# Editing a minibinder against a Luteimonas HTH gntR-type domain-containing protein

Target sequence: MNADSKRIYMHRTLKRALRAGRYAPGEHLDVAALADEYGVSGVPIRAALQRLLGEGLIEDHHREGMHVPLPDESELRQHYEWMQRLTMMACDMPVRPAAPASSTPAPDSTNTATQTWALFDSIAEAIDLKDMRAAIRLANDRLAPIRHAKLDLLPNAEADLAELCRLWQQRDLASLKAELHVYFERRKVLASRIVTTLRARRTQR

Starting binder sequence: SLKERAQEIFRQMRSLTRRLRSGSVDSDDAMDRLDDLAYRIDRLLMRMPDPEEVKEVDDEFFREYDAFIEALEERERR

Modelled complex:
Amino acid sequence: MNADSKRIYMHRTLKRALRAGRYAPGEHLDVAALADEYGVSGVPIRAALQRLLGEGLIEDHHREGMHVPLPDESELRQHYEWMQRLTMMACDMPVRPAAPASSTPAPDSTNTATQTWALFDSIAEAIDLKDMRAAIRLANDRLAPIRHAKLDLLPNAEADLAELCRLWQQRDLASLKAELHVYFERRKVLASRIVTTLRARRTQR
Amino acid sequence: SLKERAQEIFRQMRSLTRRLRSGSVDSDDAMDRLDDLAYRIDRLLMRMPDPEEVKEVDDEFFREYDAFIEALEERERR
């Protein structure tokens, strides 16, 4: 694997790890520790982290290095508002017909965060407008670490997701749009509690 | 299966590389299509729990990626 391939590999691998919740909100992304974890030098790690920073998926804390974002209450509400508007707008767009059931993301009943990511990614993939697809994908990736870290705060999360998935699979876009509005309003109402819990968990680490 | 879906994506990457070499696709368009295929592989990899299977898919992806980059460089020399 040449130098360009290692850089691309590490960027893709670290982004997948963020989506999967391997690193918690607020966690330090230490170059030496990541290099050791993935069996590479620090060079492709630093390059991957710079690209993730440019995409807005991690934060530069200067002397303290790169970190997984931990938004304040206002920032989290804005992230939910943005995703709400993007996904509701997607319901007004021409979208590709539903894929056969065998190509639908398989449910992982123990990880609602991964299934939520897969739902919103499926919506993004169905849109034939490159810029909107990219915006949804970025917003989805930005929320992914938070979804993993807050799994136990939202007792209705599985039911909420099941309803969204059902409406999406049926391409009932009018009902899906209405349900997305409710879904994100609930999360905006809970933003203060979510941030408080995430900050408490960071301190305990 | 997830491996069968990955193999279909790799077939599309090989086809894209051939079209790039032949000139039947614009270089910028070919780069955009490669990015889409890479994203689709990443989505499959998120669903693969077996690290050996992930390694196999990543290894094949980079063989096809390197072939694509070689084709791009050859075309730019023409």

All structures and binding outcomes here were predicted by computation, and none was measured.

## Binder helices 2 and 3 against the target's helices

The first candidate carried F62W in binder helix 3, where F62 lay against target M1, S5, I8 and Y9. With this edit, predicted affinity fell. No reliable pose emerged, so crowding by the larger ring was only a possible explanation. The starting binder remained the template, the design on which further edits were made.

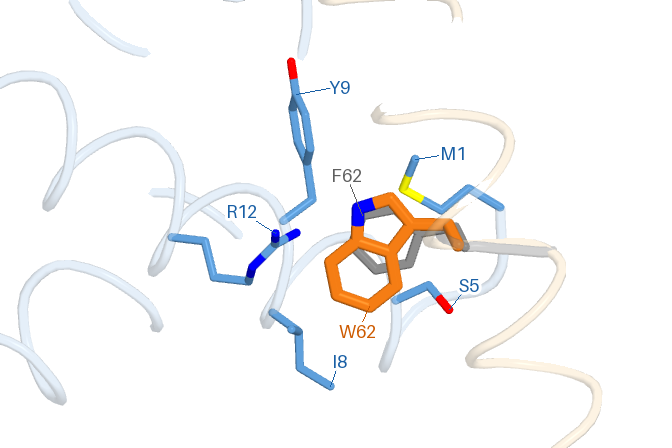
F62W laid onto the earlier pose, with the old side chain gray, the new one orange and target M1, S5, I8, Y9 and R12 blue. These views use one predicted model apiece and draw its polar contacts as dashes; the text follows the consensus of the predictions, so the two can differ.

D36E lengthened a helix 2 residue that had no consistent target contact. After this edit, the binder was predicted to bind as before, and the template stayed. E36 formed salt bridges with target R133 and R137, but these brought no evident benefit.

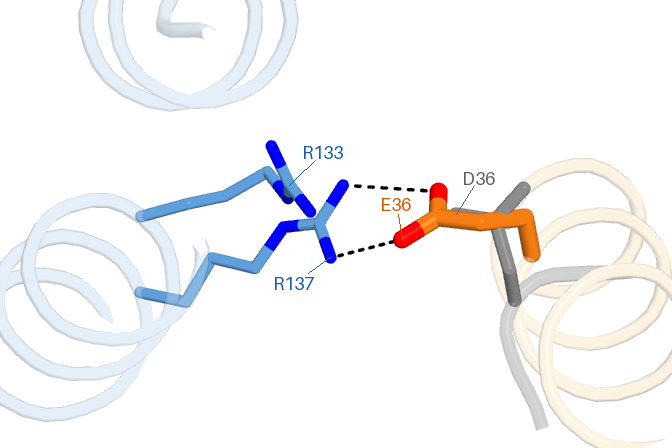
D36E with target R133 and R137.

D58E extended a helix 3 acid that touched target Y9 and paired with R12 and R16. Bottom line on D58E: predicted binding was essentially unaffected, and the edit was left out. E58 kept target Y9 and R16 but lost R12, while binder D42 stopped packing against R16. Either acid seemed tolerable.

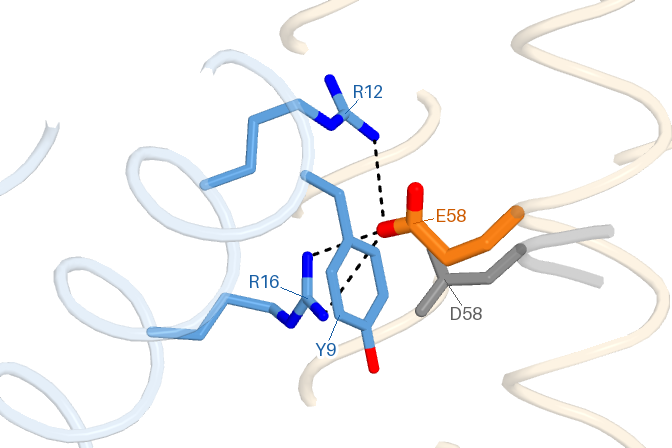
D58E with target Y9, R12 and R16.

Y39H replaced a helix 2 tyrosine that rested against target D121 and R137 and hydrogen-bonded to D121. The edit counted as an upgrade to predicted binding and entered the template. H39 kept those contacts and added a hydrogen bond to R137, while binder R43 gained one to target S122. The compact imidazole, able to donate and accept hydrogen bonds, probably suited the neighboring acid and base.

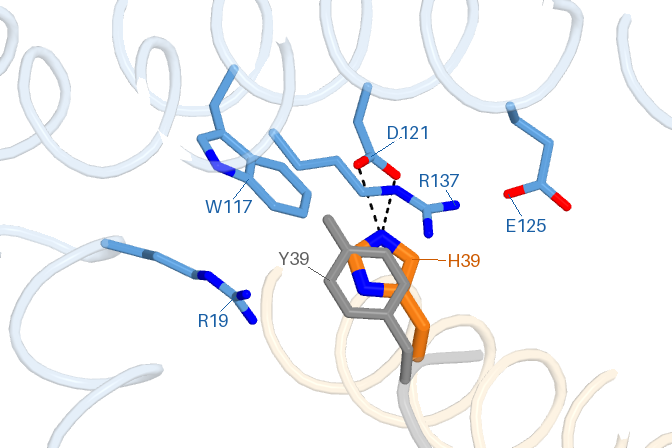
Y39H with target R19, W117, D121, E125 and R137.

R43N shortened a helix 2 arginine that packed against target W117 and S122, hydrogen-bonded to S122 and formed a salt bridge with D121. Here the edit lowered predicted binding and was dropped. N43 still met W117 and hydrogen-bonded to D121, suggesting that the missing charge or reach mattered.

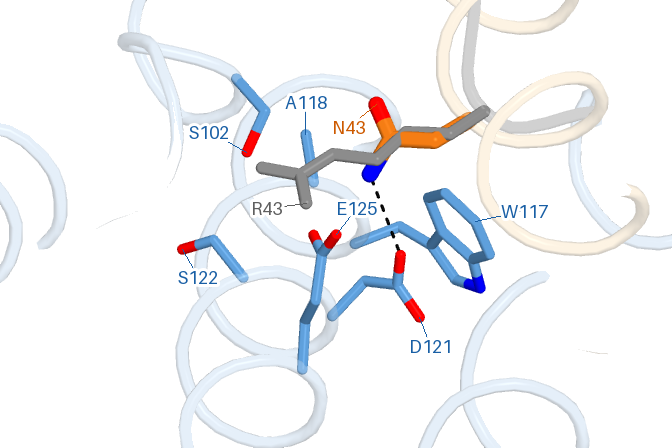
R43N with target S102, W117, A118, D121, S122 and E125.

Y65V removed a helix 3 ring that leaned on target I8. Through this edit, modelled affinity fell sharply, so Y65 stayed. V65 only grazed target S5 and was probably too short to cover I8. A new salt bridge between binder D42 and target R19 did not compensate.

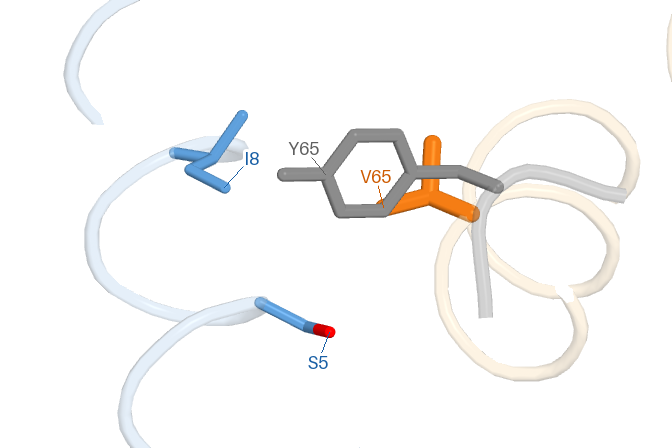
Y65V with target S5 and I8.

R43I put a hydrophobic side chain in place of the arginine contacting target W117, D121 and S122. After this edit, the binder was expected to bind more loosely, and R43 was retained. I43 touched only W117, although binder R47 gained a salt bridge to target D108. As with asparagine, keeping W117 without arginine's charge and length appeared insufficient.

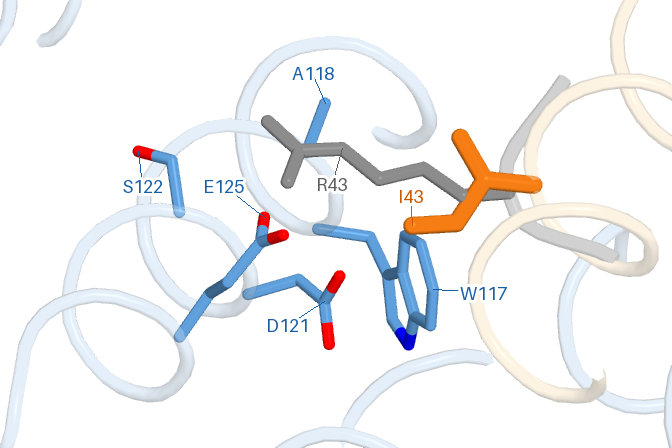
R43I with target W117, A118, D121, S122 and E125.

The next candidate combined D36Q, H39W and D42W in helix 2. In the template, D36 grazed target R137, H39 hydrogen-bonded to target D121 and R137, and D42 paired with target R12 and R16. Bottom line on the combination: much poorer predicted binding, and no change of template. The binder could not be placed reliably. Added bulk and lost negative charge were plausible causes, but no single edit could be blamed.

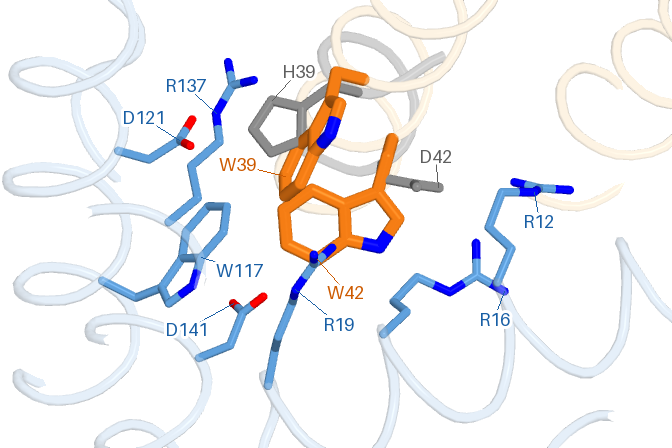
H39W and D42W with target R12, R16, R19, W117, D121, R137 and D141.

D36E was then tried on the H39 template, where D36 only brushed target R137. It amounted to an upgrade in computed binding and was carried forward. E36 packed against target R133 and formed salt bridges with R133 and R137, while binder R43 lost its hydrogen bond to target S122. The longer acid presumably reached the arginines better. Since the same edit had been neutral alongside Y39, its value seemed to depend on binder H39, which also contacted target R137.

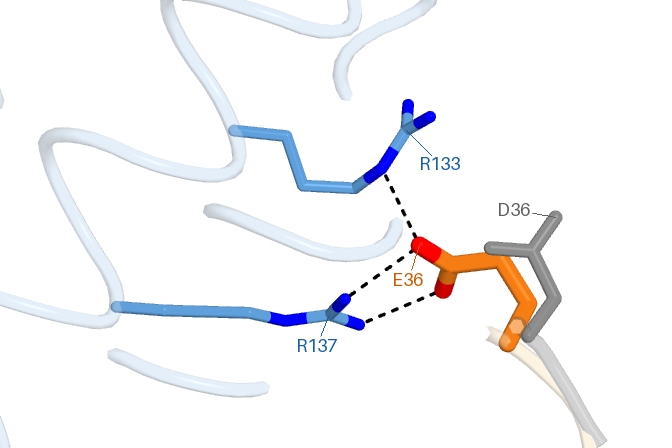
D36E with target R133 and R137.

## Around target W117, the adjacent loop and the flanking contacts

M46F changed a helix 2 methionine nestled against target R16, R19 and W117. Here the edit greatly lowered predicted binding, and the template kept M46. F46 touched target R19, A20, T114 and W117 but not R16. The rigid ring may have seated poorly in this setting, though the contacts hardly explained so large a drop.

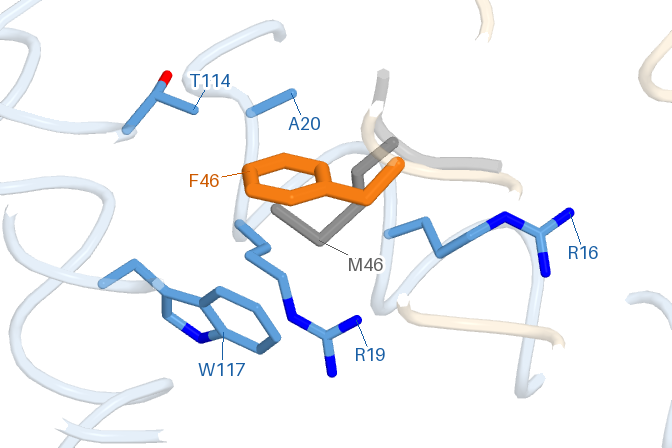
M46F with target R16, R19, A20, T114 and W117.

D32L and R40M in helix 2 came together with F62L in helix 3. D32 had paired with target K130, R40 had skimmed target E125, and F62 had covered target S5, I8 and Y9. Through these edits, predicted affinity fell, and none was kept. L32 scarcely reached K130, M40 found no lasting partner, and L62 met target M1, I8 and Y9. Binder E36 also stopped packing against target R133. Losing the K130 salt bridge may have contributed, but the edits were not separated.

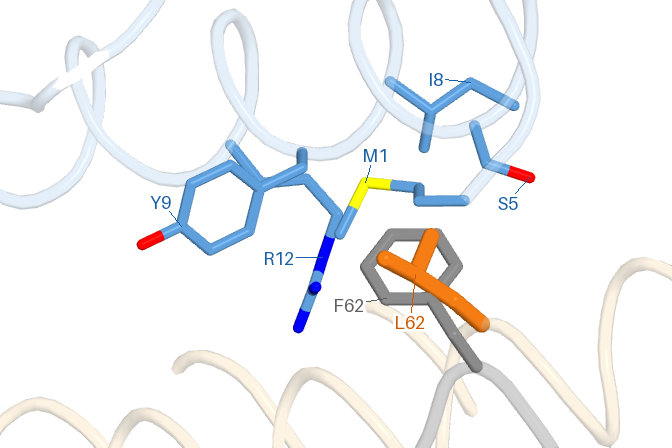
F62L with target M1, S5, I8, Y9 and R12.

R47L replaced a helix 2 arginine that just reached A106 in a target loop. After this edit, the binder was predicted to bind about as before, so the template stood. L47 packed against target A106 and P107, and binder R5 in helix 1 gained packing and a hydrogen bond with target T104. Binder R43 bonded to the T104 backbone but lost a salt bridge to target E125. The gains and the loss may have cancelled.

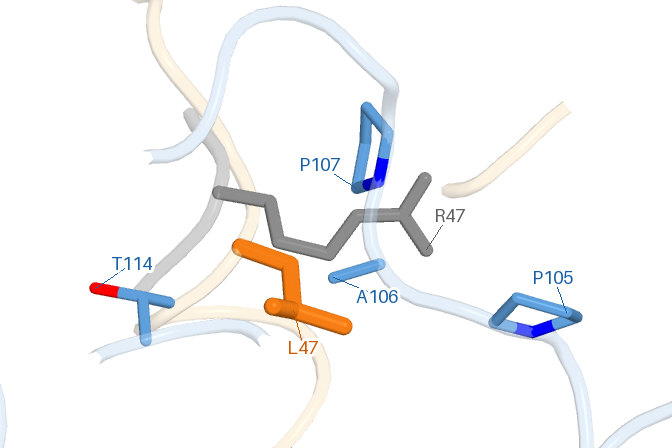
R47L with target P105, A106, P107 and T114.

Another candidate joined M46F, R47L and D58E. M46 had lain against target R16, R19 and W117, R47 had grazed target A106, and D58 had contacted target Y9, R12 and R16. Bottom line on this set: greatly improved predicted binding, and all three edits entered the template.

F46 now touched target R16 as well as R19, A20, T114 and W117. L47 met target A106 and P107, E58 preserved the aspartate's contacts, and binder L2 and R5 engaged target T104. Salt bridges from binder D42 to target R12 and from binder R43 to target E125 were lost. None of these edits had helped when tried alone, so the gain probably came from cooperation, perhaps with the ring and the target loop settling together.

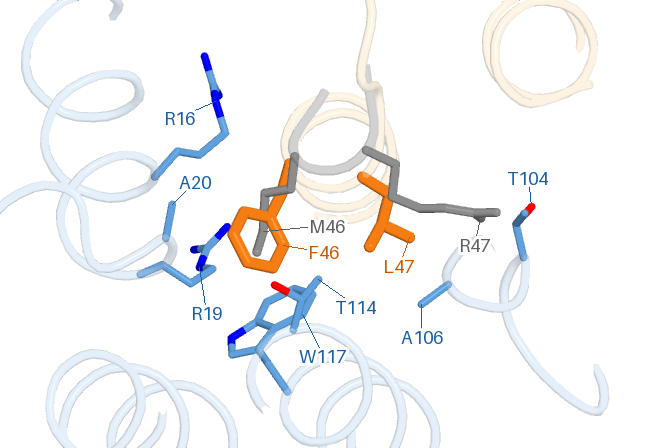
M46F and R47L with target R16, R19, A20, T104, A106, T114 and W117.

L47Q put a polar amide where leucine rested on target A106 and P107. It represented a large downgrade to predicted binding, and L47 stayed. Q47 held no consistent contact, and binder L2 and R5 let go of target T104. In this template, a hydrophobic side chain at position 47 apparently helped hold the loop against the binder.

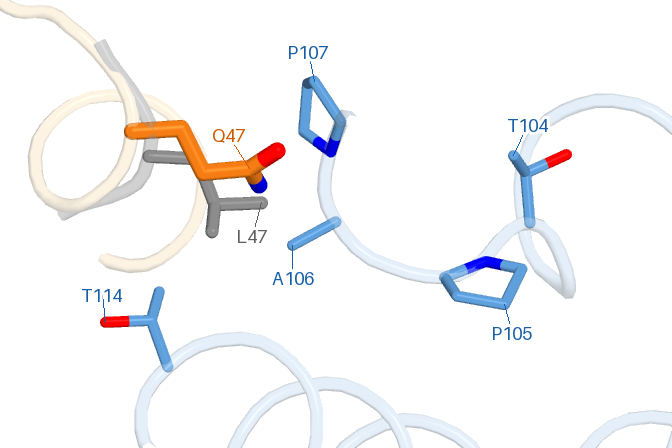
L47Q with target T104, P105, A106, P107 and T114.

R5Y in helix 1 was combined with L45K and F46Y in helix 2. R5 had hydrogen-bonded to target T104, L45 had touched target R16, and F46 had lain against target R16, R19, A20, T114 and W117. Here the edits lowered modelled binding steeply and were discarded. Y5 touched target A101 and T104 without the hydrogen bond, while Y46 kept the ring's packing and bonded to target H148 and the R19 backbone. K45 brought positive charge near target R12 and R16, and binder E36 sat near the likewise negative target E125. Binder L47 lost target P107, and binder E58 lost its salt bridge to target R12. Repulsion was a plausible cause, though no edit was isolated.

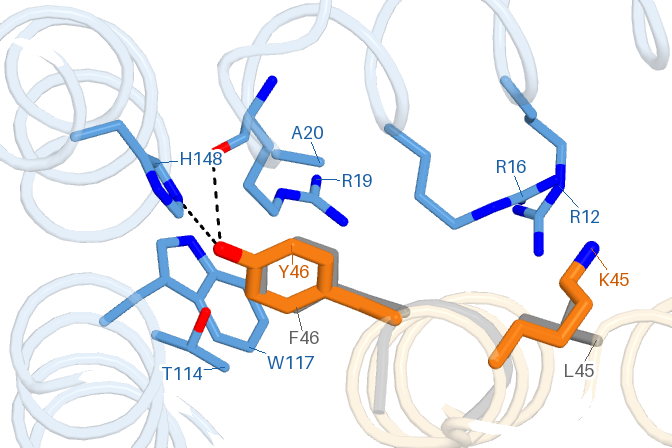
F46Y and L45K with target R12, R16, R19, A20, T114, W117 and H148.

## The whole interface

The best design carried D36E, Y39H, M46F, R47L and D58E. Its interface was confidently modelled, and it was predicted to bind far better than the starting binder.

Final binder sequence: SLKERAQEIFRQMRSLTRRLRSGSVDSDDAMDRLDELAHRIDRLLFLMPDPEEVKEVEDEFFREYDAFIEALEERERR

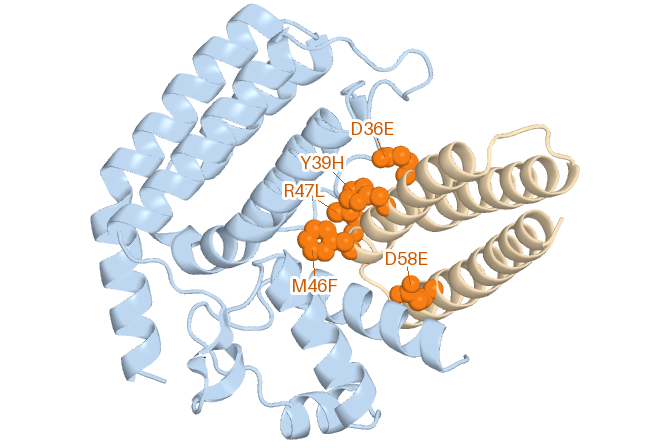
The final complex, with the target pale blue, the binder pale orange and side chains that differ from the start as orange spheres.

The predictions favored acids facing the target's basic residues: binder D32 at target K130, E36 at target R96, R133 and R137, D42 at target R16 and R19, and E58 at target R12 and R16. Around target D121, they favored a compact hydrogen-bonding histidine at binder position 39 and a long, positive arginine at 43.

The preferred nonpolar packing put binder F62 and Y65 against target I8, binder F46 against target W117, and binder L47 on the target loop, supported by binder L2 and R5. F46 and L47 were favored as a set with E58, whereas F46 alone was strongly disfavored.

The predictions argued against tryptophan at binder position 62, valine at 65, asparagine or isoleucine at 43, and glutamine at 47. Less certainly, because those edits came in groups, they also discouraged tryptophans at 39 and 42, loss of the acid at 32, and a positive charge at 45 beside the target's arginines.